# A minibinder for the COQ10 START domain

The surface covered by the binder joined a hydrophobic stretch of helix to neighboring loops and strands bearing aromatic side chains and lysines. It belonged to a coenzyme Q-binding protein COQ10 START domain-containing protein, and the binder was a helical miniprotein of 87 residues. Every structure and binding verdict here came from computation rather than experiment.

Target sequence, possibly one domain of the protein: MITFRKHSGIYTLEAQQELPISIEKAWDYFSSPENLTEITPPKMQFKISSKVDRPAYQGQIITYKVVPFLGVKTNWVTEITSVKEQEFFIDEQRFGPYKMWHHEHFFESLANGNTLMKDKISYKIPFGFLGAIAQSLFIKSQLTEIFSYRKKTLDKLFY

Starting binder sequence: EEERERRRREEFRGFLKPNVRLMEARDDFEDEEEREQARELLEALERDDDEAVARALRKIFKMDVDEEGYRRMARFFADYLERRRRQ

Predicted starting complex, target first:
């Protein structure tokens, strides 16, 4: 289930998904930036352009190219700002189309042995009122599609 | 078809212009960068210069808005306006 909220010009997207895998396996998969390509819609043409030869670590800069919507290419620079193994990691935009982009990835081991994965994205769109229109027309539906694809892909991978 | 695309671009600009003017009139900007971006965008809109509008949008969103990308934006927006008129 994906939900959107707005407060003080900041949009917050929350999504969660239960996976039939241990927290160790979930962490190994999601803390490897190369695996993001597999769970990102192919039409976004997501391609990591920086060297990623180890799991996510605090201070890591990841660069990539994407086509997020309407065929428009974007160069995106992300910094991994926090990592707590098997609990969470946080990435933040340093260069890209948003005024702010803060993505928290949470992992929780459940009593049945499964992992509950939670995503919380706080983002701010440039240009105030016109940004609100872009949210309504493009961004909300794009983010919904991304997480929908991610859910379907993870279900196929692990169920 | 070419005339339909031209009308869509005209409609897109016609929507943007009064809204950017309103933002300027209310000083509805978070910082000087946004204010400068709005001024550049509005100047392009007042000239009806699609290439200048695309360049201004590129700066605001830090994306490669080429001619085809701009046409897609105009097309998508025209569809949005049509749906709004039915509500």
């Amino acid at each position: 289930m994906i939900t959107f909220r707005k407060h003080s010009g900041i949009y917050t997207l929350e999504a969660q998904q239960e996976l039939p895998i241990s927290i160790e396996k979930a962490w190994d998969y999601f803390s490897s930036p190369e695996n993001l390509t597999e769970i990102t819609p192919p039409k976004m043409q997501f391609k990591i352009s920086s060297k990623v030869d180890r799991p996510a670590y605090q201070g890591q800069i990841i660069t990539y190219k994407v086509v997020p919507f309407l065929g428009v290419k974007t160069n995106w620079v992300t910094e991994i700002t926090s990592v707590k193994e098997q609990e969470f990691f946080i990435d933040e935009q340093r260069f890209g189309p948003y005024k702010m982009w803060h993505h928290e990835h949470f992992f929780e081991s459940l009593a049945n042995g499964n992992t509950l994965m939670k995503d919380k994205i706080s983002y701010k769109i440039p240009f105030g009122f016109l940004g609100a229109i872009a949210q309504s027309l493009f961004i909300k539906s794009q983010l919904t599609e991304i997480f929908s694809y991610r859910k379907k892909t993870l279900d196929k991978l692990f169920y | 078809e070419e005339e339909r695309e031209r009308r869509r671009r005209e409609e897109f600009r016609g929507f943007l212009k009064p809204n950017v003017r309103l933002m300027e009139a209310r000083d509805d900007f978070e910082d000087e960068e946004e204010r400068e971006q709005a001024r550049e965008l509005l100047e392009a809109l007042e000239r009806d210069d699609d290439e200048a509008v695309a360049r201004a949008l590129r700066k605001i969103f830090k994306m490669d808005v080429d001619e085809e990308g701009y046409r897609r934006m105009a097309r998508f927006f025209a569809d949005y306006l049509e749906r709004r008129r039915r509500q």

Each candidate was made by editing the current lead, the best binder up to that point.

## The binder's loops

Candidate 1, V65→F, came out level with the starting design in the prediction and was not kept. The loop valine had only grazed target V72, whereas phenylalanine rested against it. Binder M63 meanwhile lost target P97, which may have offset the gain.

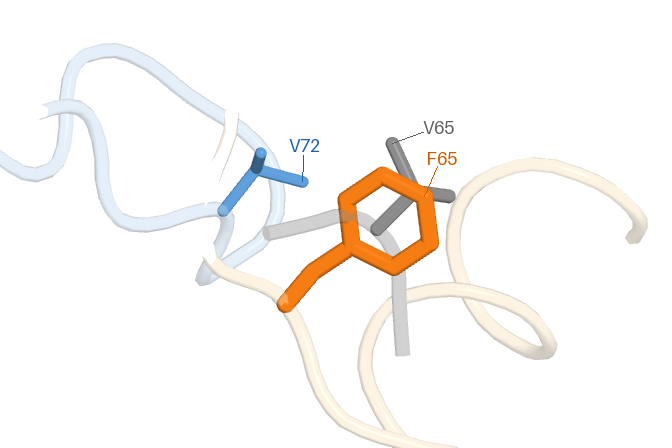
V65→F beside target V72, with the old side chain gray, the new one orange and target residues blue. In every panel, a dashed line is a polar contact in that particular model; a bond that most other predictions lack is treated as absent in the text.

Candidate 2, E30→D, was predicted to bind more tightly and became the current lead. The loop glutamate had formed a salt bridge with target K124, while aspartate paired with both K124 and K99. The shorter side chain probably held its negative charge better between the lysines.

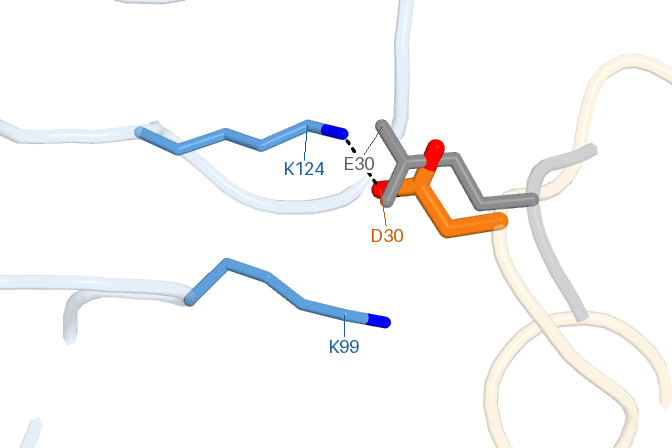
E30→D with target K99 and K124.

## Helices 1 and 3 and the adjoining loop

Candidate 3, L22→F, left predicted binding about the same and was set aside. Neither side chain at this helix 1 position touched the target steadily, so the ring apparently added little useful surface.

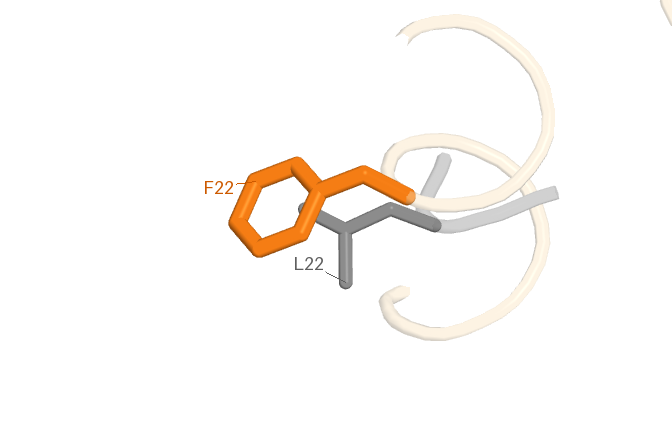
L22→F, with no target residue near enough to be drawn.

Candidate 4, N19→L, was predicted to be harmless, though it did not replace the current lead. Leucine preserved asparagine's contact with target F129 and also reached I133. Binder F15 lost I133, suggesting that helix 1 had merely traded hydrophobic contacts.

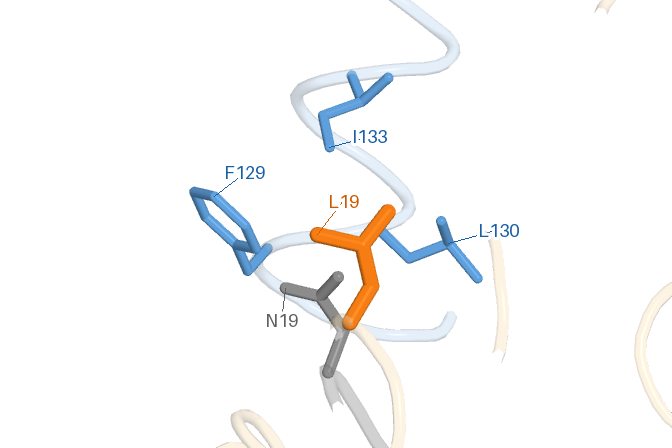
N19→L facing target F129, L130 and I133.

Candidate 5, F61→L, made no appreciable difference to the prediction and was dropped. The helix 3 phenylalanine had leaned on target P126, whereas leucine only brushed G96 and P97. New contacts elsewhere, including binder L22 with target F129, may have compensated.

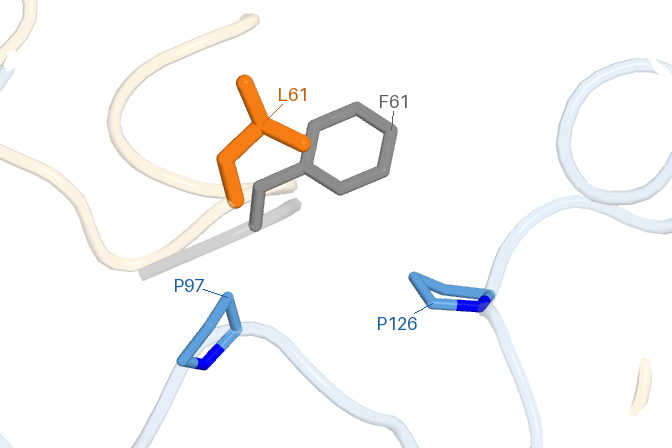
F61→L near target P97 and P126.

Candidate 6 combined M23→A, A54→R and M63→G and came out ahead in the prediction, so all three were carried forward. In helix 1, alanine kept methionine's contact with target L130 but exchanged F127 for F129. Position 54 in helix 3 had no steady partner before or after. Loop residue M63 had lain against target F69, V72 and P97, while glycine only skimmed V72, K73 and T74. Binder D28 also gained a hydrogen bond to the backbone of target F129. Removing the methionines may have let the binder settle differently, but no edit could be credited alone.

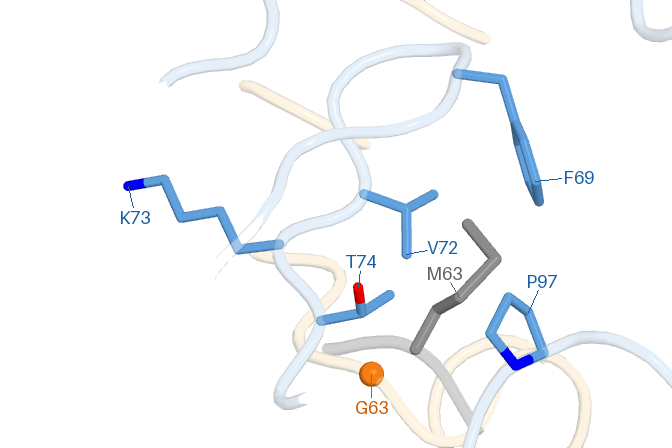
M63→G among target F69, V72, K73, T74 and P97.

## Helix 4 and the contacts with the target's loops

Candidate 7, F76→S, was predicted to bind far more weakly and was rejected. From helix 4, phenylalanine had spanned target L70, L137 and F138, but serine reached only L70. A small polar side chain probably left this hydrophobic patch poorly covered.

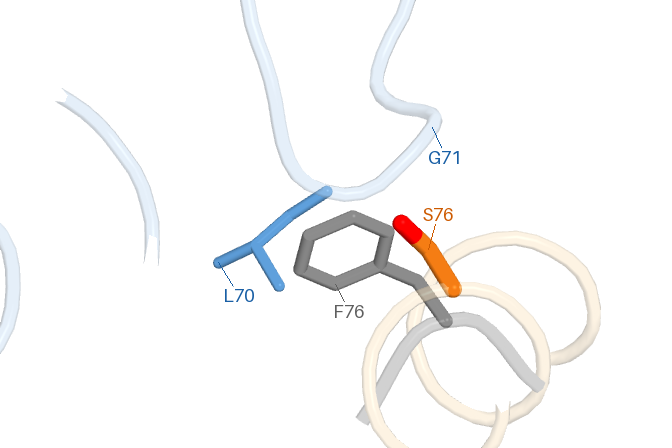
F76→S near target L70 and G71, with the old binder laid onto the new pose.

With E34→R, K62→R and F77→L, candidate 8 came out behind in the prediction and was discarded. In helix 2, R34 lost glutamate's salt bridge to target K99 and its hydrogen bond to the F127 backbone, bonding to the P97 backbone instead. Loop residue R62 kept lysine's contacts with target F95 and G96 and added hydrogen bonds to the N75 and G96 backbones. In helix 4, L77 scarcely reached target L137, where phenylalanine had rested. Reversing the charge near target K99 was a plausible cost, though it was not isolated.

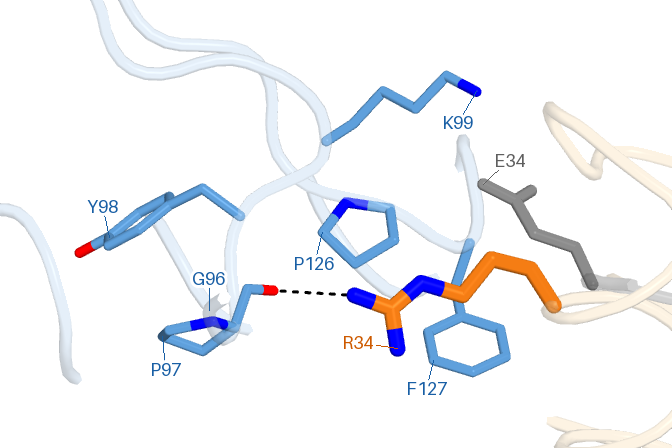
E34→R with target P97, K99, P126 and F127.

Candidate 9 paired K62→I with F76→A, was predicted to be very harmful and was not kept. The original residues had touched target F95 and G96, and L70, L137 and F138, respectively. The variant could not be placed reliably, so its contacts were unknown. Losing the F76 ring fitted the serine result, but isoleucine may also have contributed.

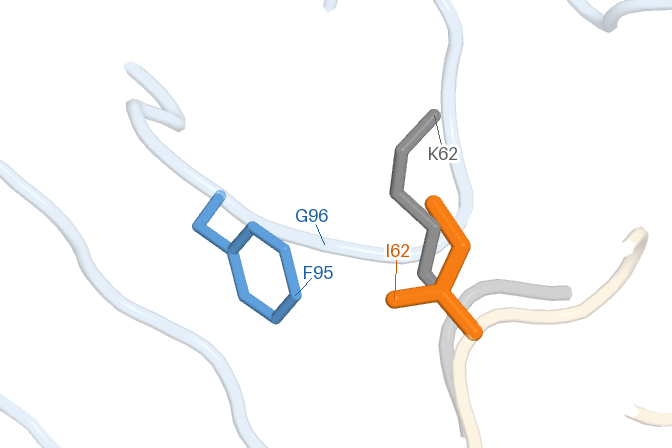
K62→I beside target F95 and G96.

Candidate 10, carrying I60→L, D64→K and F76→I, came out far behind in the prediction and was dropped. Binder I60 in helix 3 had met target F127, and the loop backbone at D64 had hydrogen-bonded to that of target K73. No dependable arrangement emerged for the variant. Isoleucine, though hydrophobic, may have lacked the reach of the F76 ring, but the other edits clouded that inference.

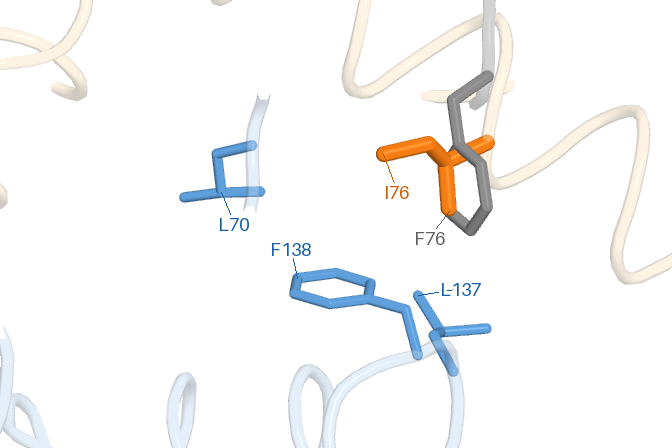
F76→I facing target L70, L137 and F138.

Candidate 11 brought together L22→W, D31→P and D64→E and was predicted to bind much more weakly, leaving the current lead in place. Binder L22 had by now touched target F129, loop residue D31 had paired with target K99, and D64 had made the backbone bond to target K73. The new complex was too uncertain to interpret. Tryptophan's bulk, or proline's stiffness and lack of charge, could have been responsible, and a cost from glutamate could not be excluded.

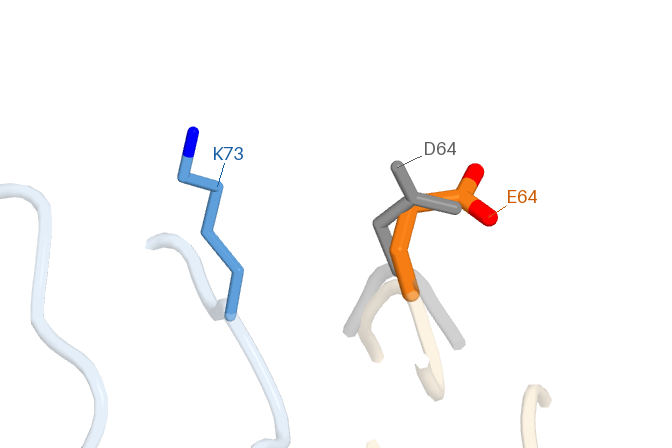
D64→E beside target K73.

## Around target F127 and the following helix

Candidate 12, Q37→Y, was predicted to be helpful and became the current lead. Both side chains lay against target F127 from helix 2, but tyrosine probably offered the ring a broader, aromatic partner. Binder N19 also gained contact with target I133.

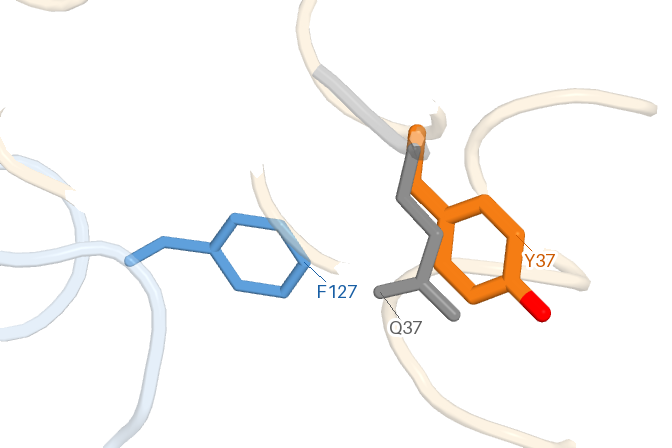
Q37→Y beside target F127.

Candidate 13 joined N19→L to R72→K and was predicted to bind more tightly, so both edits were kept. Position 19 touched target I133 before and after, and position 72 in helix 4 had no steady partner with either side chain. Binder F77 gained target F138, a possible indirect benefit. Because N19→L alone had been neutral in an earlier background, the gain could not be assigned to leucine.

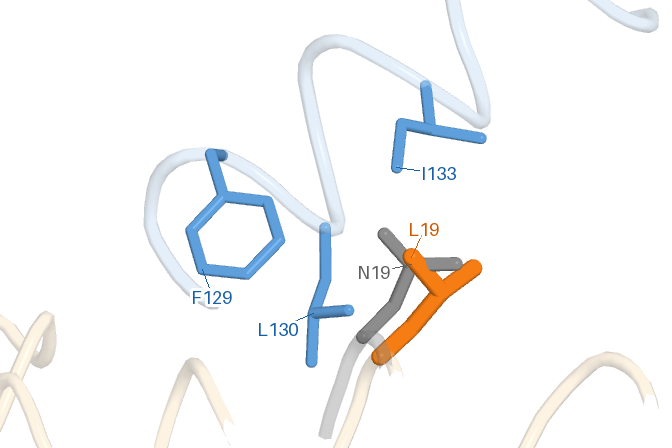
N19→L with target F129, L130 and I133.

Candidate 14, L19→R, tied with the current lead in the prediction, and leucine stayed. Arginine still touched target I133, perhaps through its hydrocarbon stem, although binder F77 lost target F138. Position 19 seemed tolerant of quite different chemistries.

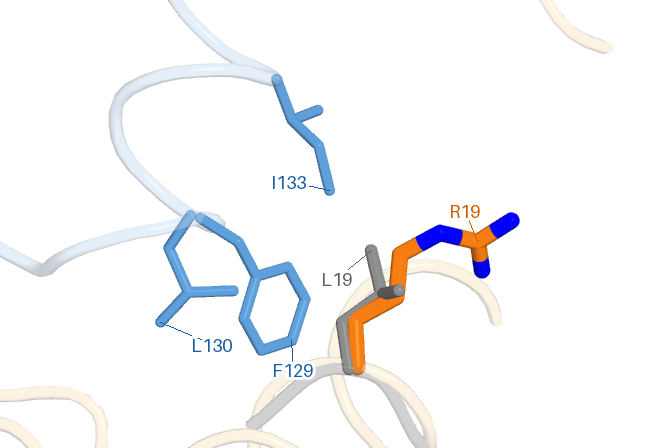
L19→R near target F129, L130 and I133.

Candidate 15, F77→H, was predicted to be harmful and was rejected. Phenylalanine had covered target L137 and F138, whereas histidine made no lasting contact. Its smaller, more polar ring was presumably a poorer match for this oily surface.

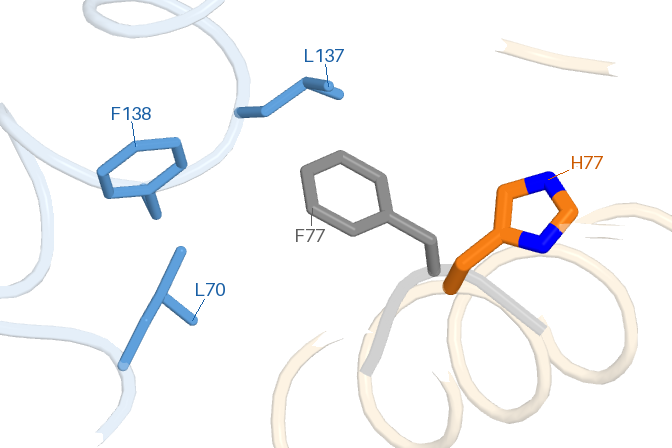
F77→H with target L70, L137 and F138.

## The binder's loops and helix 2

Candidate 16, F29→V, came out behind in the prediction and was set aside. Both residues touched target F127, but neighboring binder D30 lost its contact with target K99 and its salt bridge to K124, and binder L19 lost target I133. The ring may have helped to position the acidic loop.

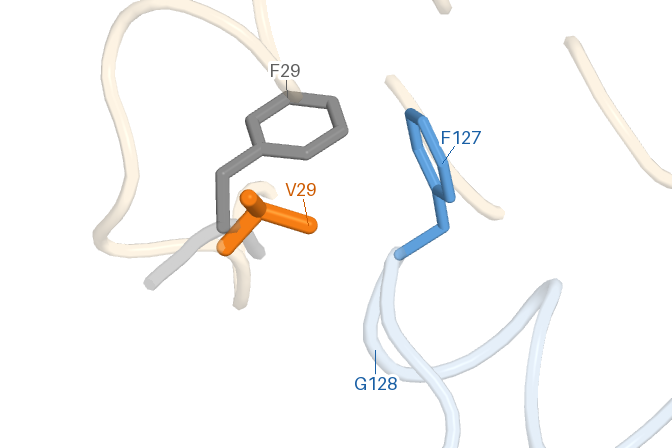
F29→V beside target F127 and G128.

Candidate 17, with D64→E and V65→G, was predicted to bind far more weakly and was discarded. This loop had held the backbone of target K73 through D64 and touched target V72 through V65. The variant's placement was unreliable. Glycine may have loosened the loop while removing a hydrophobic contact, but D64→E, also present in candidate 11, was never tested alone.

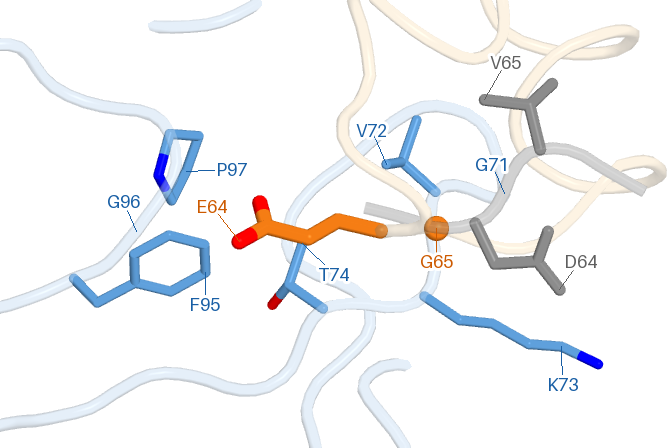
D64→E and V65→G near target V72, K73 and T74, with the variant laid onto the earlier design's pose.

Candidate 18, E34→V, came out far behind in the prediction and was not kept. Glutamate had paired with target K99, lain against P126 and F127, and hydrogen-bonded to the F127 backbone. No trustworthy complex was obtained with valine. Its side chain could make neither polar interaction, a likely explanation that also fitted candidate 8.

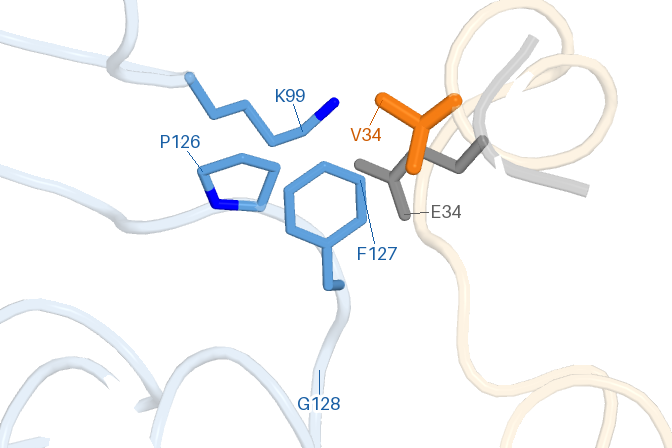
E34→V with target K99, P126, F127 and G128.

## The whole interface

Candidate 13 was the best design overall and was predicted to bind far more tightly than the start. It carried N19→L, M23→A, E30→D, Q37→Y, A54→R, M63→G and R72→K.

Final binder sequence: EEERERRRREEFRGFLKPLVRLAEARDDFDDEEEREYARELLEALERDDDEAVRRALRKIFKGDVDEEGYRKMARFFADYLERRRRQ

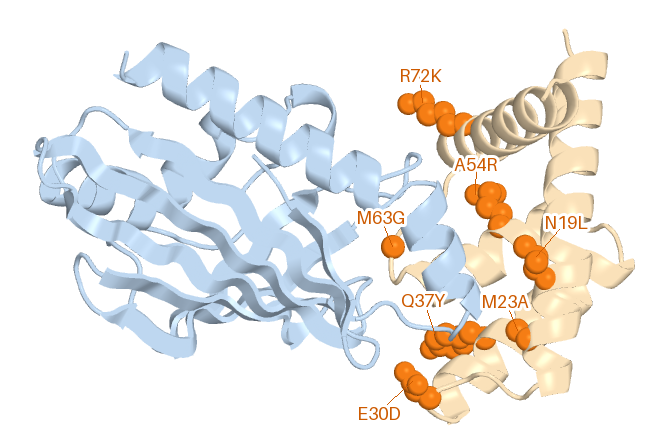
The final complex, with the target pale blue, the binder pale orange and side chains that differ from the start as orange spheres.

The predictions favored large hydrophobic rings over target L70, L137 and F138, supplied by binder F76 and F77. Around target F127, they preferred aromatic residues at binder positions 29 and 37. Beside target K99 and K124, they favored acids: aspartate at binder position 30 and glutamate at 34, accompanied by D31. Binder D64 and V65 ran along target K73 and V72, with phenylalanine also tolerated at 65, while position 19 accepted varied side chains.

The predictions argued against a small or polar residue at binder positions 76 and 77, a smaller side chain at 29, and loss of the carboxylate at 34. Proline at 31, glycine at 65 and replacements of D64 also looked risky, although that evidence came only from combined edits.